The target is alkyl hydroperoxide reductase C from Pseudomonadota.

Target sequence: MISIGNTIPDVTCEAYLPDGRIEPISLTHYRGRWLVLFFWPLDFTFVCPTEIRAYSDLSHDFDLSGAVLLGASVDSAHAHRAWVRHGLGAVKFPMLGDVSRSLAQGFGILADNGVAVRATFIVNPEGRVMSIAANDLNVGRSARETLRLLHALQSGELTACEWQPGQSFVAAA

Starting minibinder: SSGMPADATFDEMAASFLARARVVLGGDEARIARLREILARVKESPRAEHAKRVYRESGTDEDVRDYIAMLESIDRNLAQ

Backbone model:
């Protein structure tokens, strides 16, 4: 697994975009901005849509916070488009098709069965990993917790346990 | 739409799809053979009726490319 402070890989994937197009996206294109990238194992599942829906519902909040939101699985951008059209419903962030597995490999989250681990990364404008979250199978991630972590990291301050945006910071000792 | 009737069998759907996939894939018989194997597995799975419904809506060559990708994704799911 990639470590906190490591630079993310320079990978380009075809992505299914919210406007319906399929276009290549390079991760280095987002230098200068915060990046939130989350992975799911496979498309066309009955259980995983809730996470994708939660991130899609918060896509405007991520944008207002100055962050780019991206999702990825090992399925192609064409599989993503089919899934959106025939089950998942509209998704408000780019869905990267990691067909080569280079993205999952570069983040160190490619499982032995050839799919991505359920993991979420927050990356700073210099391309360095600032937060990593991953859970065991059947434990859904909280997109709102990711947004909270993004705000804490963007502040550059010391935050107490259970900190929420708008609360005071801990004074440096 | 593909023009496939709602009461078509899975095998009738598969034959129609494979003919269109052959055109879209430029006669890549190795990929067609793999798609045939995938269809056999999908037919015996809980996904069979969903796959038939989506094919009925797959009217363009681009829809067929998406359908190919969907079948491959479903097959990976079945292997889990």
């Amino acid at each position: 697994m990639i470590s906190i402070g490591n630079t993310i890989p320079d990978v380009t994937c075809e992505a299914y975009l919210p406007d319906g197009r399929i276009e290549p996206i390079s991760l280095t294109h987002y230098r200068g901005r915060w990046l939130v990238l989350f992975f799911w194992p496979l498309d066309f599942t009955f259980v995983c849509p809730t996470e994708i829906r939660a991130y899609s519902d918060l896509s405007h909040d991520f944008d207002l916070s100055g962050a780019v939101l991206l999702g990825a699985s090992v399925d192609s951008a064409h599989a993503h488009r089919a899934w959106v059209r025939h089950g998942l419903g509209a998704v408000k962030f780019p869905m990267l098709g990691d067909v080569s597995r280079s993205l999952a490999q570069g983040f160190g989250i490619l499982a032995d069965n050839g799919v991505a681990v359920r993991a979420t990364f927050i990356v700073n404008p210099e391309g360095r990993v600032m937060s990593i979250a991953a859970n065991d199978l059947n434990v859904g991630r909280s997109a709102r917790e990711t947004l909270r972590l993004l705000h804490a990291l963007q502040s550059g301050e010391l935050t107490a346990c259970e900190w929420q945006p708008g609360q005071s910071f801990v004074a440096a000792a | 739409s593909s023009g496939m009737p709602a009461d078509a069998t899975f095998d009738e759907m598969a034959a129609s799809f494979l003919a269109r996939a052959r055109v879209v894939l430029g006669g890549d018989e190795a990929r067609i053979a793999r798609l045939r194997e995938i269809l056999a597995r999908v037919k015996e799975s809980p996904r069979a009726e969903h796959a038939k419904r989506v094919y009925r809506e797959s009217g363009t060559d681009e829809d067929v490319r998406d359908y190919i990708a969907m079948l491959e994704s479903i097959d990976r799911n079945l292997a889990q």

Nothing here is measured in the lab, and every structure and outcome is a computational prediction.

## Variant 1: E57D

Glu57, on the binder's helix 3, rests against target His86 and hydrogen bonds to it. With aspartate there, the prediction comes out about level with the starting design, which remains the current lead. The shorter side chain only grazes His86, suggesting that this hydrogen bond contributes little.

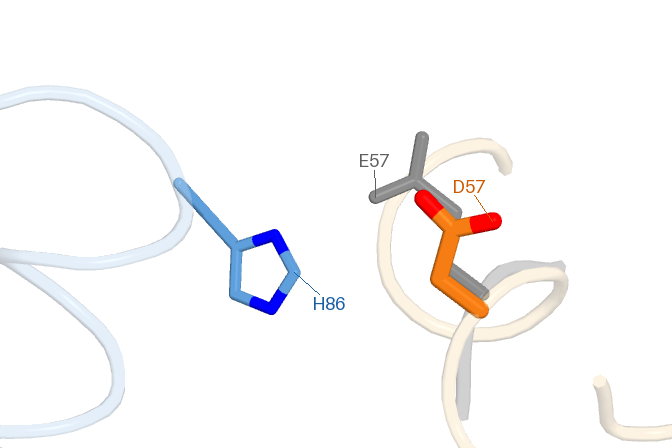
E57D beside target His86, with the old side chain in gray, the new one in orange and target residues in blue. The close-ups each come from a single predicted structure, whose polar contacts are dashed; the description keeps to bonds found in a majority of the models.

## Variant 2: A69K

Binder Ala69, on helix 4, sits against target His78 and Ala79. The lysine variant comes out far behind in the prediction and is dropped. It has no reliably placed complex to inspect, but a spot that suits a methyl group probably lacks room for a long, charged side chain.

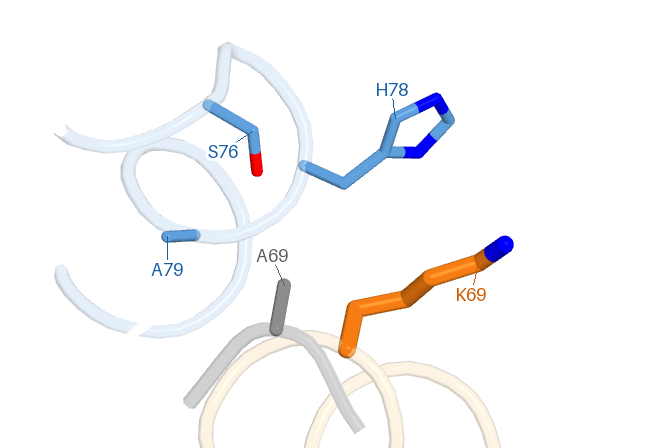
A69K with target Ser76, His78 and Ala79.

## Variant 3: E62Q

Glu62, on the binder's helix 4, lies along target Arg81 and forms a salt bridge with it. Glutamine puts the design far behind, and the prediction leaves its placement on the target uncertain. Since glutamine keeps roughly the shape of glutamate, the lost negative charge is the likely cause.

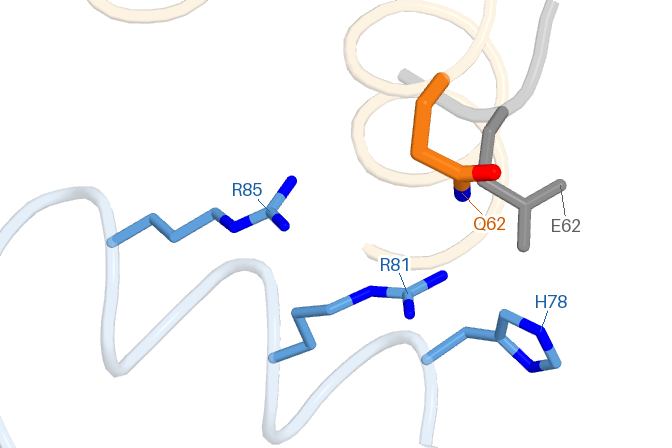
E62Q with target His78, Arg81 and Arg85.

## Variant 4: V54R

On helix 3, binder Val54 touches target His86. Arginine here comes out far behind the current lead, with no dependable binding arrangement predicted. It may be too bulky for the site, and its positive charge could be unwelcome near target Arg85.

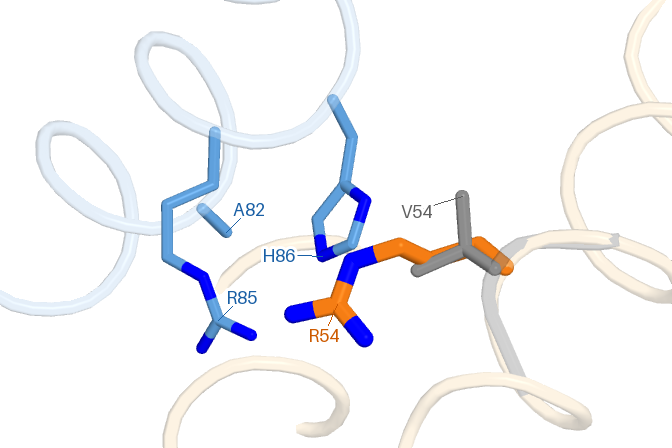
V54R, overlaid on the earlier design's pose, with target Ala82, Arg85 and His86.

## Variant 5: E62L

Leucine now replaces binder Glu62, the salt-bridge partner of target Arg81. This variant also falls far behind in the prediction, without a trustworthy complex, so the starting design stays the current lead. Neither a neutral polar residue nor a hydrophobic one stands in for glutamate, which points to a need for the charge.

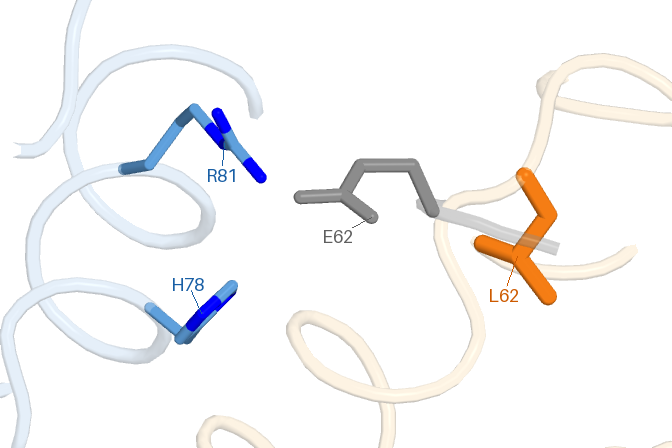
E62L, overlaid on the earlier design's pose, with target His78 and Arg81.

## Variant 6: R65I

Arg65, on the binder's helix 4, only brushes target His78. Isoleucine comes out ahead in the prediction, and R65I becomes the current lead. The new side chain settles against His78, probably giving the ring a firmer nonpolar surface than flexible arginine does. Removing a positive charge near the target's arginines may also help.

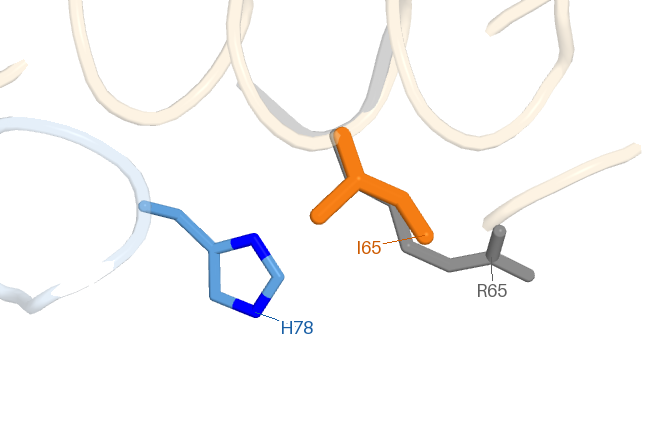
R65I next to target His78.

## Variant 7: I65S

The binder's new Ile65, which lies against target His78, is changed to serine. The prediction puts this variant far behind, and isoleucine stays.

Ser65 makes no lasting contact with the target. Binder Glu57 also loses its packing on target His86, and binder Asp66 and Asn77 lose hydrogen bonds to target His78 and the Asp43 backbone, respectively. New contacts, from binder Glu62 to target Arg85 and binder Asp66 to target Ala82, do not compensate. Serine is uncharged too, so isoleucine's advantage likely depends on its nonpolar bulk.

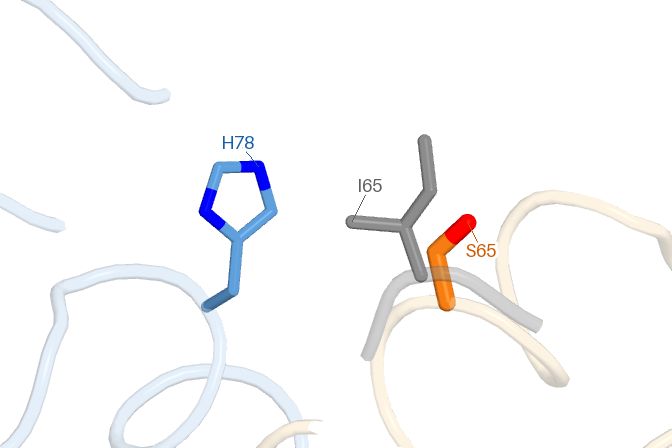
I65S next to target His78.

## Variant 8: Y67F

Binder Tyr67, on helix 4, has no consistent contact with the target. Removing its hydroxyl leaves the design behind in the prediction, so tyrosine is kept. Phe67 does not engage the target either, and the contacts offer no explanation. An effect on the binder's own fold is one possibility.

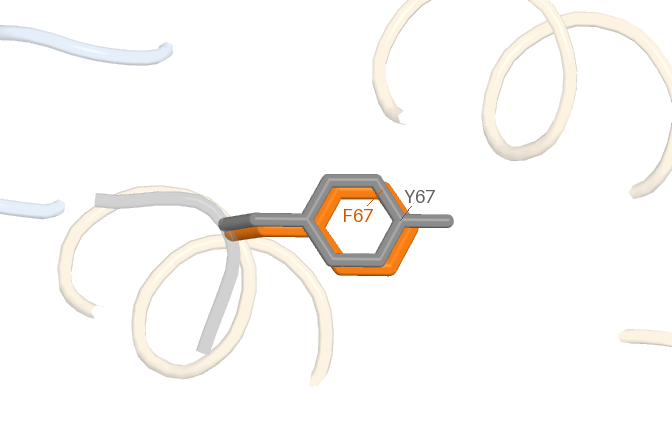
Y67F, with no target residue close enough to be drawn.

## Variant 9: R47Y

Arg47, on the binder's helix 3, hydrogen bonds to the backbone of target Phe44 and leans on Phe46. The tyrosine variant comes out ahead and takes over as the current lead, now R65I+R47Y.

Tyr47 keeps a hydrogen bond to that backbone and packs against Phe44 instead of Phe46, while binder Ser73 loses a hydrogen bond to the target's Asp43 backbone. The gain plausibly comes from setting an aromatic ring against this hydrophobic loop while still satisfying its backbone.

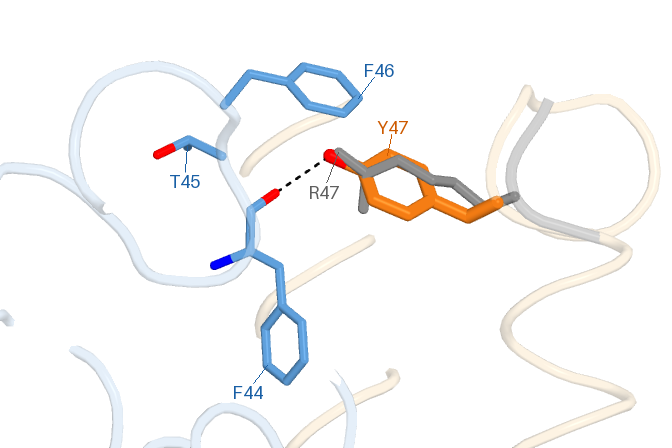
R47Y with target Phe44, Thr45 and Phe46.

## Variant 10: Y47W

Tryptophan replaces binder Tyr47, which both packs against target Phe44 and hydrogen bonds to its backbone. The two designs come out about even, and tyrosine stays. Trp47 keeps the packing but not the hydrogen bond. Meanwhile, binder Asn77 gains a bond to the Phe44 backbone and binder Met70 reaches target Ala82. Aromatic contact seems to be the useful feature that both residues share.

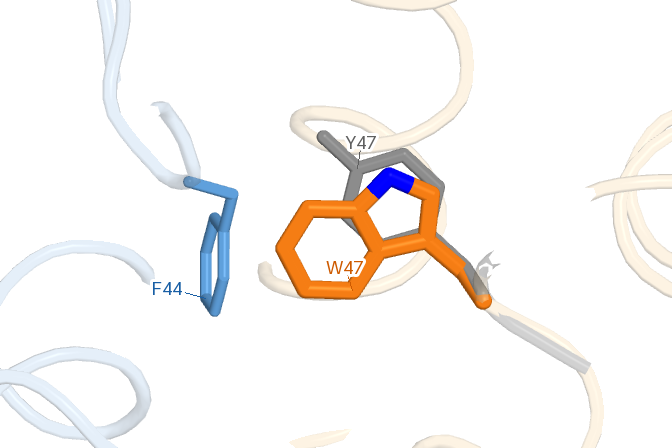
Y47W beside target Phe44.

## Variant 11: H50F

Binder His50, on helix 3, lies against target His86. Phenylalanine moves the design ahead in the prediction, making R65I+R47Y+H50F the current lead. Phe50 still touches His86 and also reaches target Phe44. A more hydrophobic side chain probably extends the nonpolar cluster around Phe44, which binder Tyr47, Met70 and Ile74 also contact.

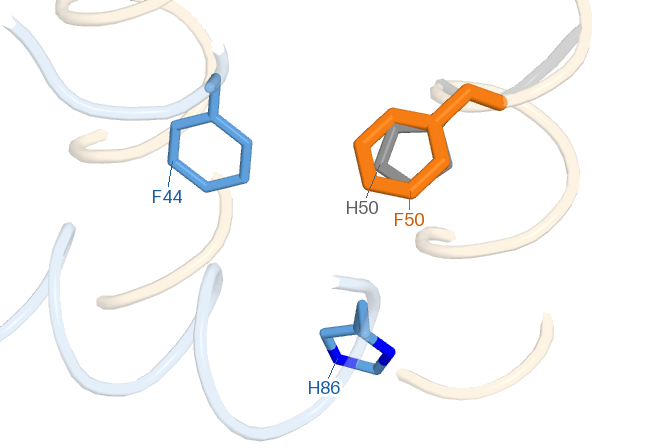
H50F with target Phe44 and His86.

## Variant 12: V54S

Binder Val54, in contact with target His86, is changed to serine. The prediction is essentially unchanged, and valine is retained.

Ser54 still touches His86. Binder Asp66 loses its salt bridge to target Arg85 but packs against Arg81, binder Glu57 gains a backbone hydrogen bond with Arg85, and binder Met70 meets target Ala82. Taken with V54R, this suggests that position 54 accepts a small residue, polar or not, but not a long cationic one.

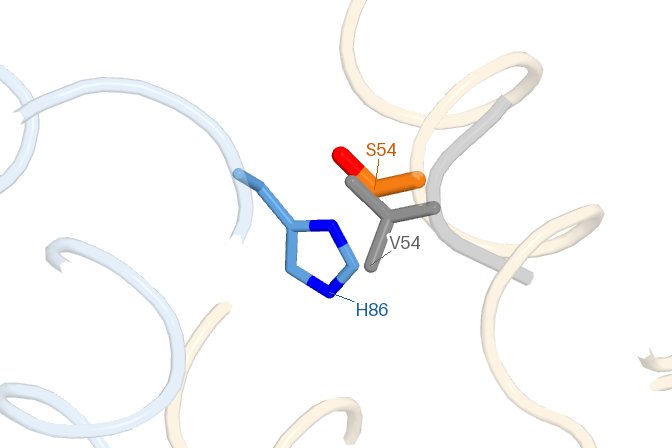
V54S beside target His86.

## Variant 13: F50L

Binder Phe50 spans target Phe44 and His86. Leucine in its place comes out on a par with the current lead and is not adopted. Leu50 holds on to Phe44 but loses His86, so hydrophobic contact with Phe44 appears to matter more than having a ring.

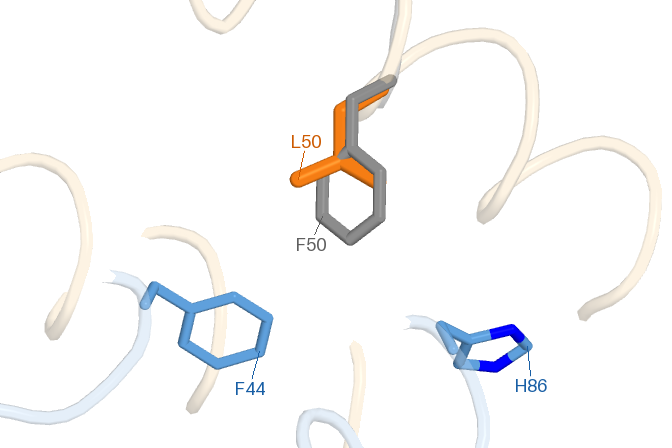
F50L with target Phe44 and His86.

## Variant 14: F50Y

This mutation adds a hydroxyl to binder Phe50, the ring touching target Phe44 and His86. The variant is neither ahead nor behind in the prediction, so phenylalanine stays. Tyr50 keeps both contacts and adds a hydrogen bond to the His86 backbone. That bond may only repay the cost of taking the hydroxyl out of water.

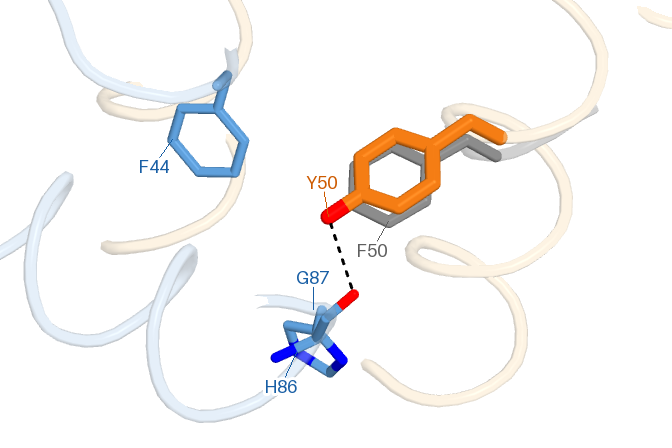
F50Y with target Phe44, His86 and Gly87.

## Variant 15: Q80N

Gln80, the binder's last residue, touches target Leu42 and hydrogen bonds to Asn113. Asparagine comes out about the same, leaving the current lead in place. It makes the same contacts, probably because the chain end is flexible enough to accommodate a shorter amide.

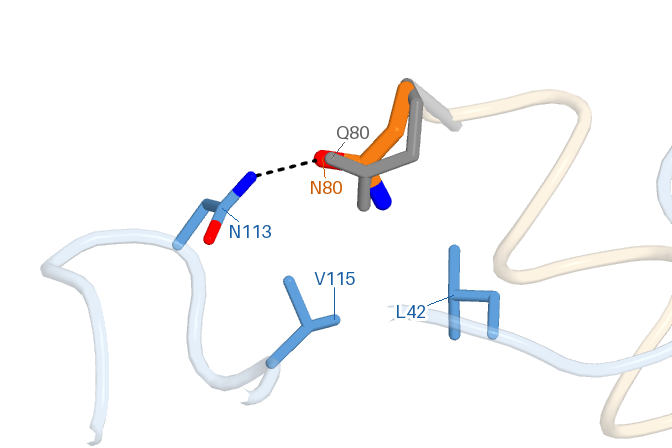
Q80N with target Leu42, Asn113 and Val115.

## Variant 16: S73A

On helix 4, binder Ser73 sits against target Phe44 and hydrogen bonds to Asp75. The prediction shows no real change with alanine, and serine is kept. Ala73 fits against both target residues without the hydrogen bond, suggesting that small size counts for more than the hydroxyl.

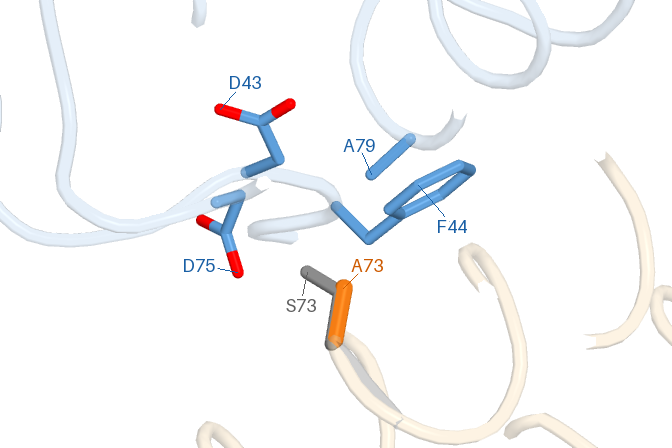
S73A with target Asp43, Phe44, Asp75 and Ala79.

## Variant 17: S73R

Arginine replaces the same binder Ser73, with its contacts to target Phe44 and Asp75. This variant comes out far behind in the prediction and is set aside.

Arg73 touches target Leu42, Asp43, Phe44 and Asp75 and forms a salt bridge with Asp75, but it also approaches the like charge of target Arg101. Binder Arg76 loses its own salt bridge to Asp75, and both it and binder Asn77 come away from Leu42. The large side chain appears to gain its contacts by displacing its neighbours.

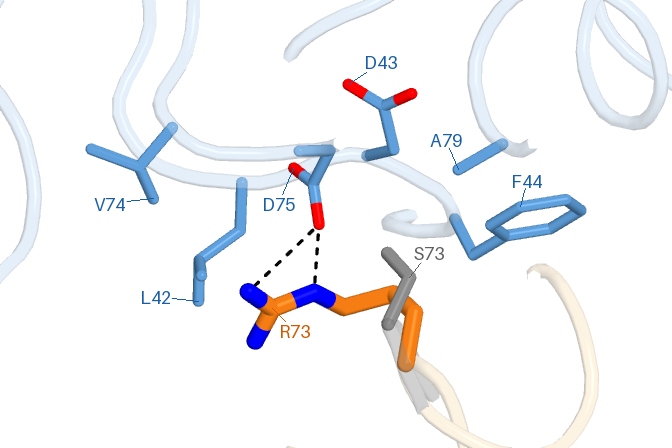
S73R with target Leu42, Asp43, Phe44, Val74, Asp75 and Ala79.

## The final design

The best design overall is R65I+R47Y+H50F. It comes out far ahead of the starting design, and its interface is predicted with confidence.

Final sequence: SSGMPADATFDEMAASFLARARVVLGGDEARIARLREILARVKESPYAEFAKRVYRESGTDEDVIDYIAMLESIDRNLAQ

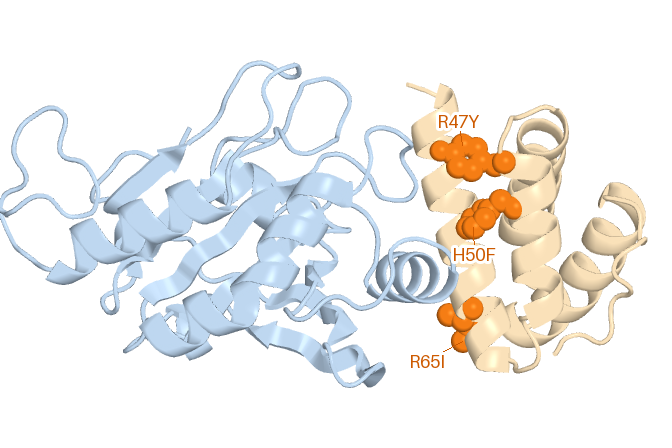
The whole final complex, with the target in pale blue, the binder in pale orange and the side chains that differ from the start as orange spheres.

## What this target wants from a binder

The predictions favor hydrophobic packing around target Phe44. Binder position 47 does well with tyrosine or tryptophan, and position 50 with phenylalanine, tyrosine or leucine. Binder Met70 and Ile74 complete this cluster, though neither is varied here. Against target His78, nonpolar bulk at binder position 65 is favored, with isoleucine ahead of arginine and far ahead of serine.

The target's Arg81 and Arg85 appear to call for acidic partners. Binder Glu62 is best kept, since both neutral replacements fall far behind. Binder Asp63 and Asp66 also form modelled salt bridges there, and at the other end of helix 4, Arg76 pairs with target Asp75 and joins Asn77 in covering target Leu42. The individual contributions of these residues are untested.

Small side chains are favored at binder positions 54 (valine or serine), 69 (alanine) and 73 (serine or alanine). Long, positively charged residues are the thing to avoid at all three, even where they offer a new salt bridge. Tyr67 is preferred over phenylalanine despite making no steady contact with the target. Individual hydrogen bonds from binder positions 47, 50, 57 and 73 make little predicted difference, and position 80 accepts either amide.